# A nanobody against a T5 Orf172 domain protein

The target is a bacteriophage T5 Orf172 DNA-binding domain-containing protein from Gammaproteobacteria.

Target sequence: MSNNWIYVGADTDDHQWSKVGKTTLGLHTRHTSSQRPGYFIFTAYNIINGDVHKIESDLLNHLENMQDIERQNHFSTGSKSECFRLNPIEMSELVECFIEQRYPSSVYYDNLTNSLSRFQCIDSVYRLFVPNLVPTLDLSGWDTQPQATPPSSLNLTSDRYFSGNQVETVIDLGDGMFLDLESGMEFYRDDDGNVEWKEWK

Starting nanobody, numbered sequentially along the chain: QWQLVESGGGLVQAGGSLRLSCTASGFIVEYNTYGWYRQTAGNEREWVAFIRFSGYTKYADSVKGRFTISRDNAKNTVYLQMNSLKPEDTAVYYCATGDPYLRSGPIYWGQGTPVTVSS

In silico complex, binder last:
């Protein structure tokens, strides 16, 4: 796992809003925003090969050139922001398809899902955005790439086990607070290892 | 509770065409990824194509340019248009999908529809 990520941010208070960002310092630097208390990381792609700055630059340029994708401007300056008027489920689809088409070696392929390996927030949070999804994407004309070997068997879809086993999917935020990359939720861990989850608002 | 029902298989001469259909029920089909797979006796299932909820498609190299996957959400149906068929396309063709809300691989399968391409 590298510290380089392309991520889709979401806001629990605005289901038709999403942000596209990158980091070279790991996801823990990007998990909150003081200006958007409902902000969290919806999905993220670990960039294992290539230049994450170039990948993000090409991605943002691609999004700018798509019809029906509204990029927001900063109110004060009028300059382009990294924020969009698009549901994060559809934005995640765009980002994934872009990476798969243009940078297929930059992210591991998950044979269980027949898709790029990604961080995704937990199901209960993900489902909050489904009722507000208005399917507007049409990617049917994209060129296909050589495809990874499809899954040959069913596997259990399981979360990481937390039975005393701490894992690389948890980031230390300092002051006893941690970010669970799988859920996008923050939690406190006391000196005895007991966990207190921070509830969504 | 789900059901996937394939149809459209049959016998066809090489160079011919067939259109397979997969009708889904008990799911919210507009958000699912659907795939077509095929299997010959004694072999593992081979992936053929998929279509994601956005309409984004991918194809195995062996069928690229000859097969087209599409979907009609109003009919809850996914199609595989197979053109320029070859004897090596002979197989039982299966439609499959995963959970509509979770990121999963194919876990729901149809019964299969046999396709025979004669020389």
């Amino acid at each position: 796992m590298s510290n380089n990520w392309i991520y889709v941010g979401a806001d629990t208070d605005d289901h038709q809003w999403s942000k596209v960002g990158k980091t070279t310092l790991g996801l823990h630097t990007r998990h909150t925003s003081s200006q958007r208390p409902g902000y969290f990381i919806f999905t993220a792609y670990n960039i294992i090969n290539g230049d994450v700055h170039k990948i993000e630059s090409d991605l943002l340029n691609h999004l700018e050139n798509m019809q029906d994708i509204e990029r927001q401007n900063h109110f004060s300056t009028g300059s382009k922001s990294e924020c969009f008027r698009l549901n994060p489920i559809e934005m995640s689809e765009l980002v994934e398809c872009f990476i798969e088409q243009r940078y297929p070696s930059s992210v591991y392929y998950d044979n269980l899902t027949n898709s790029l390996s990604r961080f995704q927030c937990i199901d209960s949070v993900y489902r909050l955005f489904v009722p507000n999804l208005v399917p507007t994407l049409d990617l049917s004309g994209w060129d296909t790439q050589p495809q990874a070997t499809p899954p040959s068997s069913l596997n259990l879809t399981s979360d990481r086990y937390f039975s005393g086993n701490q894992v690389e999917t948890v980031i230390d935020l300092g002051d006893g607070m941690f970010l669970d990359l799988e859920s996008g939720m923050e939690f406190y861990r006391d000196d005895d290892g007991n966990v207190e989850w921070k509830e969504w608002k | 509770q789900w059901q996937l029902v394939e149809s459209g298989g049959g016998l066809v001469q090489a160079g011919g065409s067939l259109r397979l259909s997969c009708t889904a029920s008990g799911f919210i089909v507009e958000y699912n990824t659907y795939g077509w797979y095929r299997q010959t006796a004694g072999n593992e299932r081979e992936w053929v194509a998929f279509i994601r909820f956005s309409g984004y498609t991918k194809y195995a190299d062996s069928v690229k340019g000859r097969f087209t996957i599409s979907r009609d959400n109003a009919k809850n149906t996914v199609y595989l248009q197979m053109n320029s068929l070859k004897p090596e396309d002979t197989a039982v063709y299966y439609c499959a999908t995963g959970d509509p809300y979770l990121r999963s691989g194919p876990i729901y399968w149809g019964q299969g529809t046999p396709v025979t391409v004669s020389s």

None of these binders has been made or assayed; both the structures and the effects on binding are computed predictions.

## CDR2, CDR3 and the target's glutamates

Bearing the F53Y substitution, the binder is predicted to bind less strongly than the starting design. F53, in CDR2, rests against target I89, E90 and E93. Tyrosine adds only a hydroxyl, which may be awkward to accommodate there, but the variant has no reliable modelled pose to check this against.

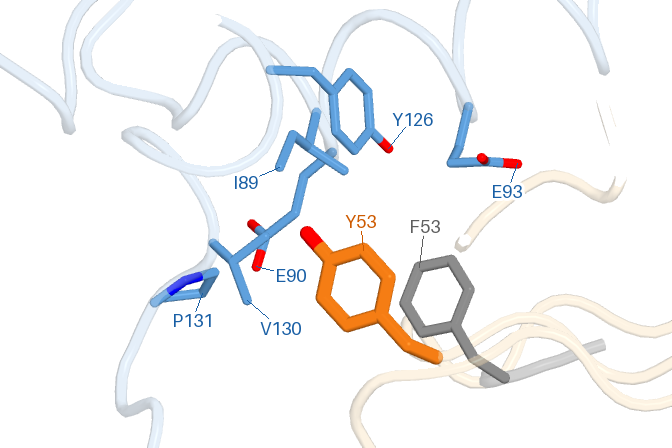
F53Y near target I89, E90, E93, Y126, V130 and P131, with the old side chain gray, the new one orange and target residues blue. These views use one predicted model apiece and draw its polar contacts as dashes; the text follows the consensus of the predictions, so the two can differ.

The short version for F53L: likely much worse binding. Leucine keeps the position hydrophobic, yet the complex again cannot be placed with confidence. Together, these variants suggest that the site prefers a flat, unsubstituted ring.

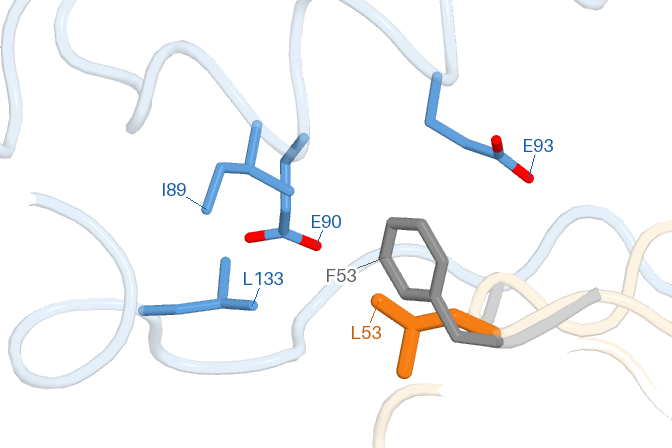
F53L overlaid on the earlier pose, with target I89, E90, E93 and L133.

Judged against the current lead, still the starting design, the R103K variant's predicted hold is neither firmer nor looser. In CDR3, lysine reproduces arginine's salt bridge to target E96 and its hydrogen bonds to S115 and the L116 backbone, while also sitting near the like charge of target R118. Either long cation seems to serve, and R103 stays.

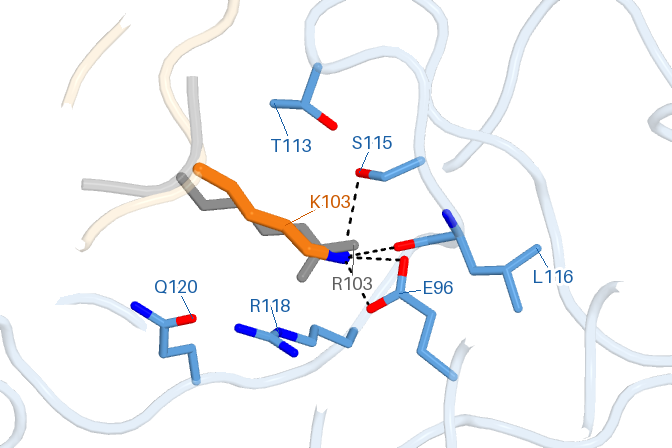
R103K with target E96, T113, S115, L116, R118 and Q120.

With R52Q, predicted binding deteriorates sharply. Binder R52 lies against a target helix and forms salt bridges with its E93, E96 and E100. Neutral glutamine cannot offset that acidic cluster, which plausibly explains why no convincing pose emerges.

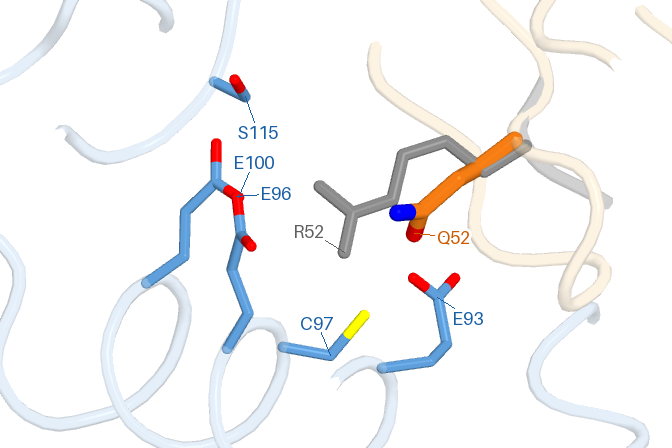
R52Q overlaid on the earlier pose, with target E93, E96, C97, E100 and S115.

Bearing N32Y+R52G, the binder is expected to bind far less strongly. N32, in CDR1, has no steady target contact, whereas glycine at 52 removes the salt-bridging side chain altogether. That loss is the likelier cause, given R52Q, but the pose is uncertain and the effect of N32Y cannot be separated out.

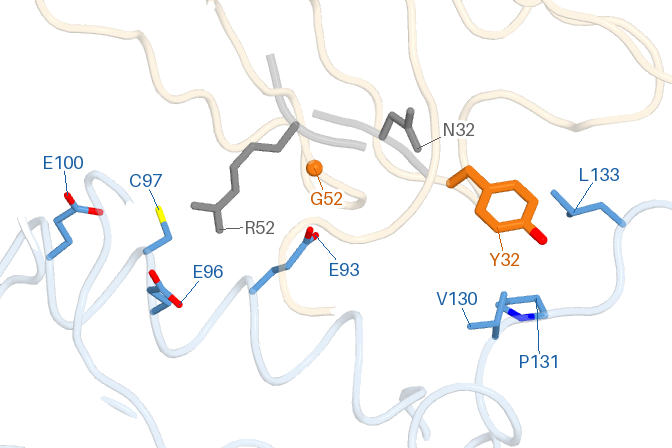
N32Y+R52G with target E93, E96, C97, E100, V130, P131 and L133.

## Aromatic positions across the loops

For Y31T+L102Y, the forecast is much worse binding. In the current lead, Y31 of CDR1 leans on target L133 and P135, and L102 of CDR3 on target D123. Threonine may be too small to cover its nonpolar patch, or tyrosine too bulky at 102; neither is isolated, and there is no trustworthy pose.

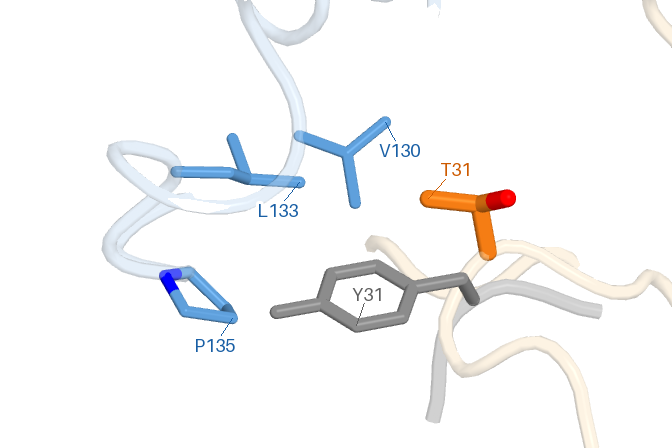
Y31T overlaid on the earlier pose, with target V130, L133 and P135.

Against the current lead, the Y59Q+G98W variant's modelled hold is firmer. Binder position 59 only grazes the target before and after, while 98, in CDR3, goes from no steady contact to laying a tryptophan against target T113.

The nanobody also shifts. Its Y31 reaches target Y126, its framework Y37 hydrogen-bonds to the target L112 backbone, and its P100 backbone bonds to target R118. In exchange, binder F50 leaves target N114, binder Y101 leaves target R127, and binder R103 gives up its salt bridge to target E96. The added ring surface is an appealing explanation, though neither substitution is tried alone. Both are carried forward in the current lead.

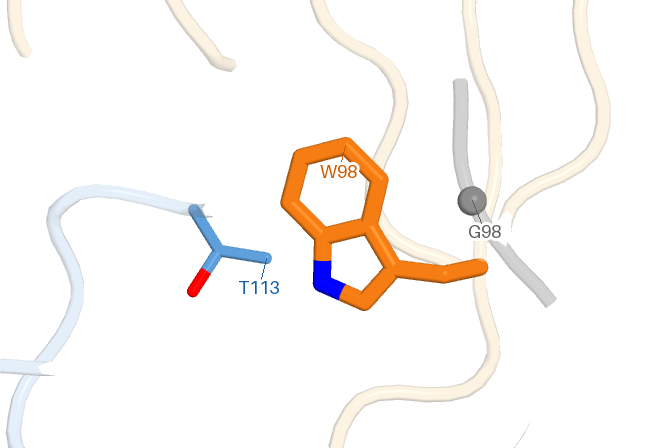
G98W with target T113.

With Y56R, computed binding deteriorates steeply. The ring of Y56, in CDR2, now lies across target C97, E100 and Q101. Arginine might look attractive beside a glutamate, but it yields no dependable pose, suggesting that ring packing matters more here than added charge.

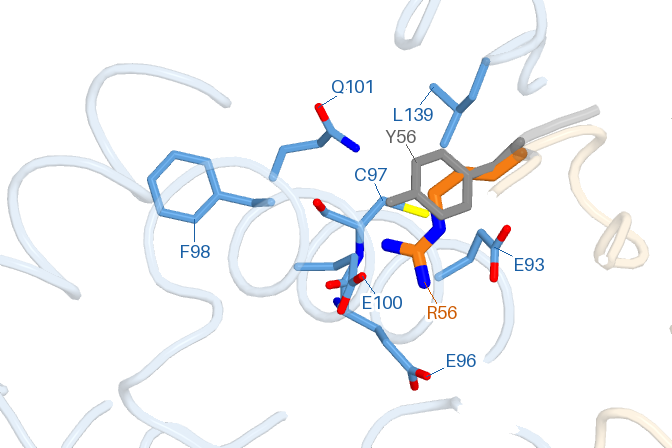
Y56R overlaid on the earlier pose, with target E93, E96, C97, F98, E100, Q101 and L139.

## The margins of CDR3 and CDR1

Carrying P106E, the binder is predicted to bind more strongly, and this variant becomes the current lead. Neither residue at this CDR3 position touches the target steadily. As the pose shifts, binder Y31 trades target Y126 for I89 and P131, and binder S54 releases target L139 while gaining a backbone hydrogen bond to target E93. Removing proline may let the loop settle differently, but the contacts give no direct explanation.

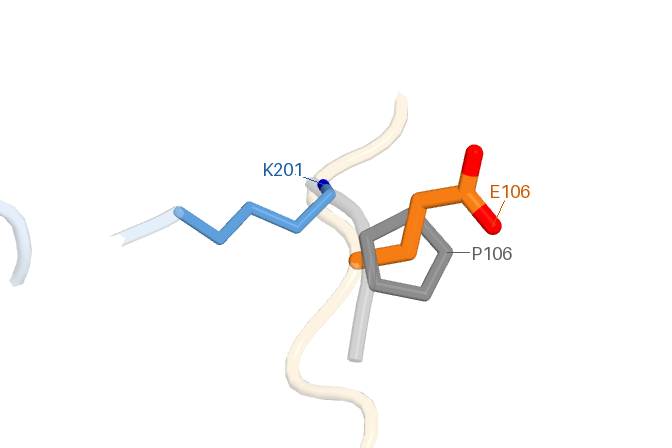
P106E with target K201, the earlier binder overlaid on the new pose.

The short version for V29S: likely better binding, so it joins the current lead. This CDR1 position also lacks a steady target contact with either side chain. The pose adjusts, bringing binder F53 against target E90 and taking binder Y101 off target R118. An indirect effect on loop shape is possible, though the cause remains unclear.

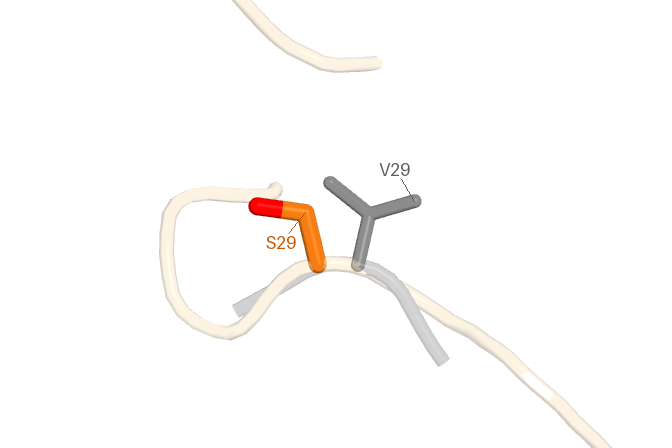
V29S, with no target residue close enough to draw.

## Charged side chains facing target E100 and Y126

Judged against the current lead, the K58H variant's predicted hold is looser. K58, in CDR2, lies along target E100, forms a salt bridge with it and hydrogen-bonds to the target N114 backbone. Histidine instead rests on target P146, and in the shifted pose binder Y37 loses its bond to target L112. Shorter and mostly neutral, histidine is probably a poor stand-in for lysine's reach and charge.

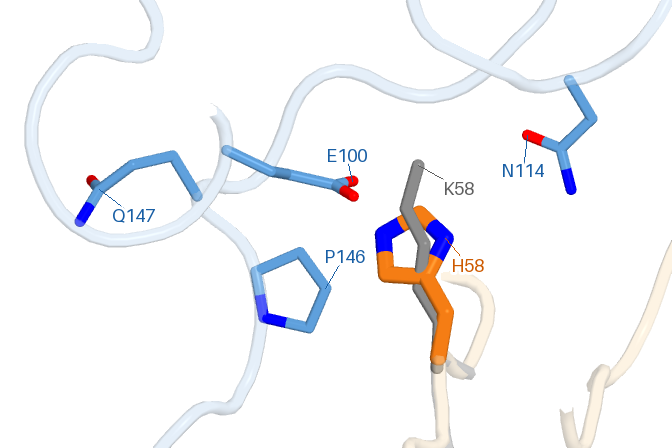
K58H with target E100, N114, P146 and Q147, the earlier binder overlaid on the new pose.

With D99L, modelled binding deteriorates. D99, in CDR3, both touches and hydrogen-bonds to target Y126. Leucine keeps the packing and adds target V130, but cannot make that bond. Other contacts rearrange too, and the bond from binder Y37 to target L112 is again lost. The extra nonpolar contact apparently does not repay these changes.

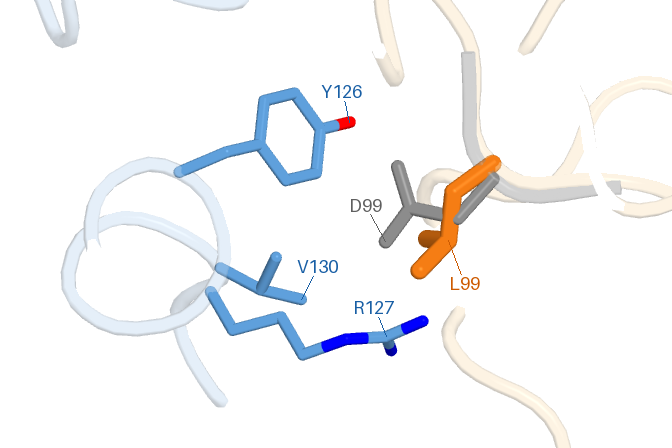
D99L with target Y126, R127 and V130, the earlier binder overlaid on the new pose.

## Along CDR1 and CDR2

Bearing Y31F+R103K, the binder is predicted to bind with about the same strength. Binder Y31 contacts target I89, V130 and P131; phenylalanine keeps I89 and moves to L133 and P135. At binder 103, lysine preserves the hydrogen bonds to target Q120 and D123, while its packing moves from target C121 and I122 to Q120. These look like even exchanges, and neither is kept.

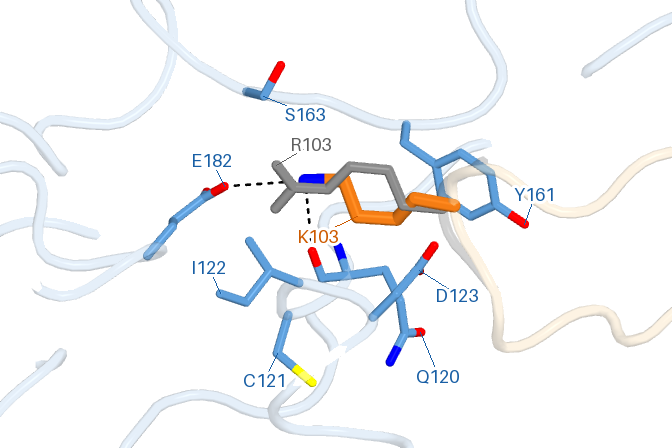
R103K with target Q120, C121, I122, D123, Y161, S163 and E182, the earlier binder overlaid on the new pose.

For F50Y, the likely result is no change in binding. F50, in CDR2, sits against target S115, whereas tyrosine only brushes target E100, T113, N114 and S115. Binder R103 picks up target Y161 as the pose moves, perhaps compensating. The current lead stands.

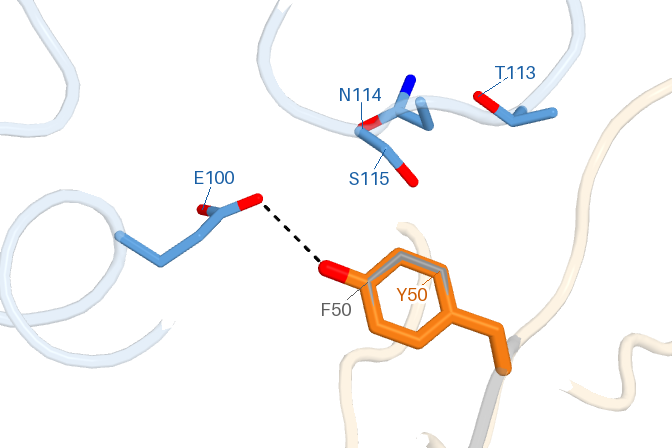
F50Y with target E100, T113, N114 and S115, the earlier binder overlaid on the new pose.

Next to the current lead, the R52W variant's computed hold is far looser. Binder R52 now packs against and pairs with target E93 and E96, and with tryptophan no credible pose is found. A large neutral residue thus fares poorly, as glutamine does, which points to a need for charge.

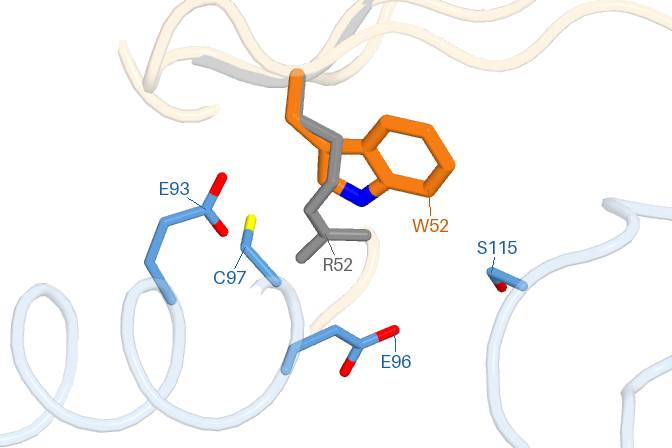
R52W overlaid on the earlier pose, with target E93, E96, C97 and S115.

With F27S, predicted binding persists essentially unchanged. F27, in CDR1, contacts target L133, while serine merely skims target P135 and L137 in a shifted pose. This hydrophobic contact seems to contribute little, but the current lead keeps F27.

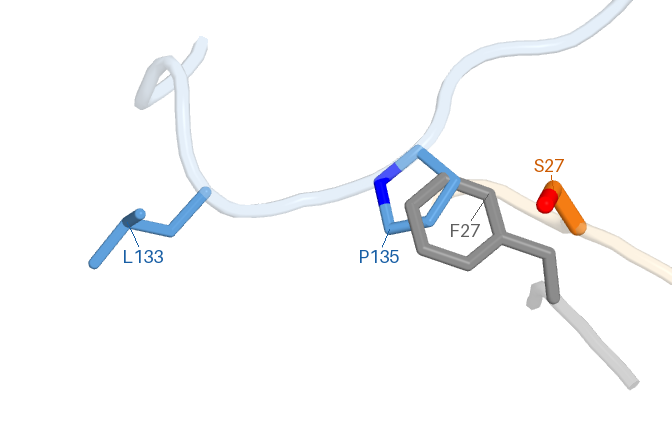
F27S with target L133 and P135.

Bearing Y31D+S54K, the binder is expected to bind much less strongly. Aspartate puts a charge where binder Y31 meets the nonpolar target residues I89, V130 and P131. Lysine replaces the compact S54, which hydrogen-bonds to target E93 through both side chain and backbone. Either could do the damage, and the pose is too uncertain to say which.

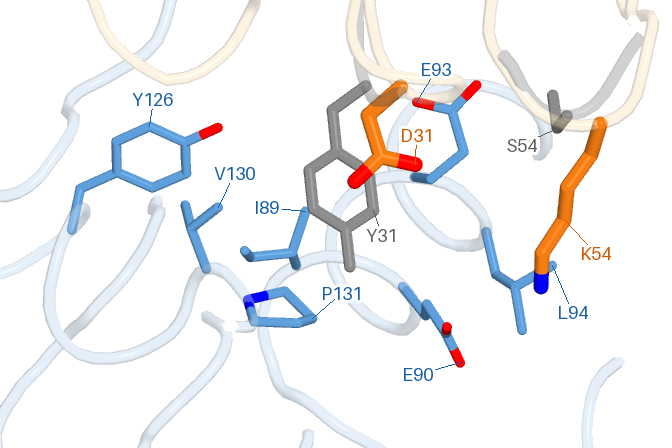
Y31D+S54K overlaid on the earlier pose, with target I89, E90, E93, L94, Y126, V130 and P131.

## The whole interface

The best design overall is V29S+Y59Q+G98W+P106E, with a confidently modelled interface and far better predicted binding than the start.

Its sequence: QWQLVESGGGLVQAGGSLRLSCTASGFISEYNTYGWYRQTAGNEREWVAFIRFSGYTKQADSVKGRFTISRDNAKNTVYLQMNSLKPEDTAVYYCATWDPYLRSGEIYWGQGTPVTVSS

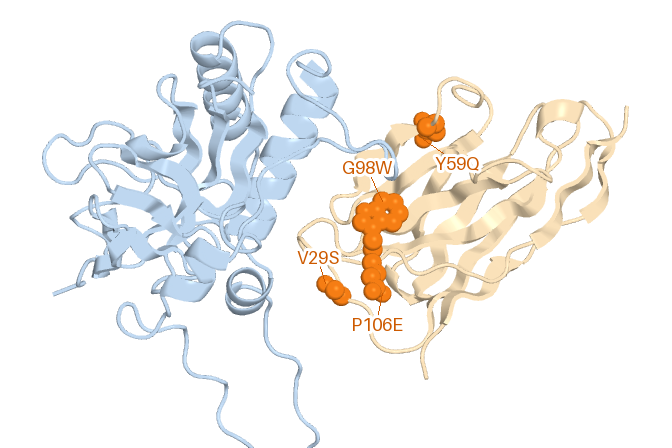
The final complex, with the target pale blue, the binder pale orange and side chains that differ from the start as orange spheres.

The predictions favor a CDR2 that meets the target's acidic helix with well-placed charges and rings. Binder R52 pairs with target E93 and E96, and binder K58 with target E100. Around them, the binder does best with phenylalanine at 53, tyrosine at 56 and probably a small hydrogen-bonding residue at 54.

In CDR3, they favor D99 as a polar partner for target Y126 and accept arginine or lysine at 103. W98 against target T113 is supported only together with Q59. In CDR1, an aromatic residue at 31 appears to suit the target's nonpolar patch. Binder positions 27 and 50 tolerate the substitutions tried, while S29 and E106 help without steady target contacts.

The predictions argue against removing the charge at binder 52 or 58, altering the ring at 53, or making 99 hydrophobic. They also discourage adding cations simply because the target is acidic nearby: the variants carrying Y56R or S54K are both predicted to bind far more weakly.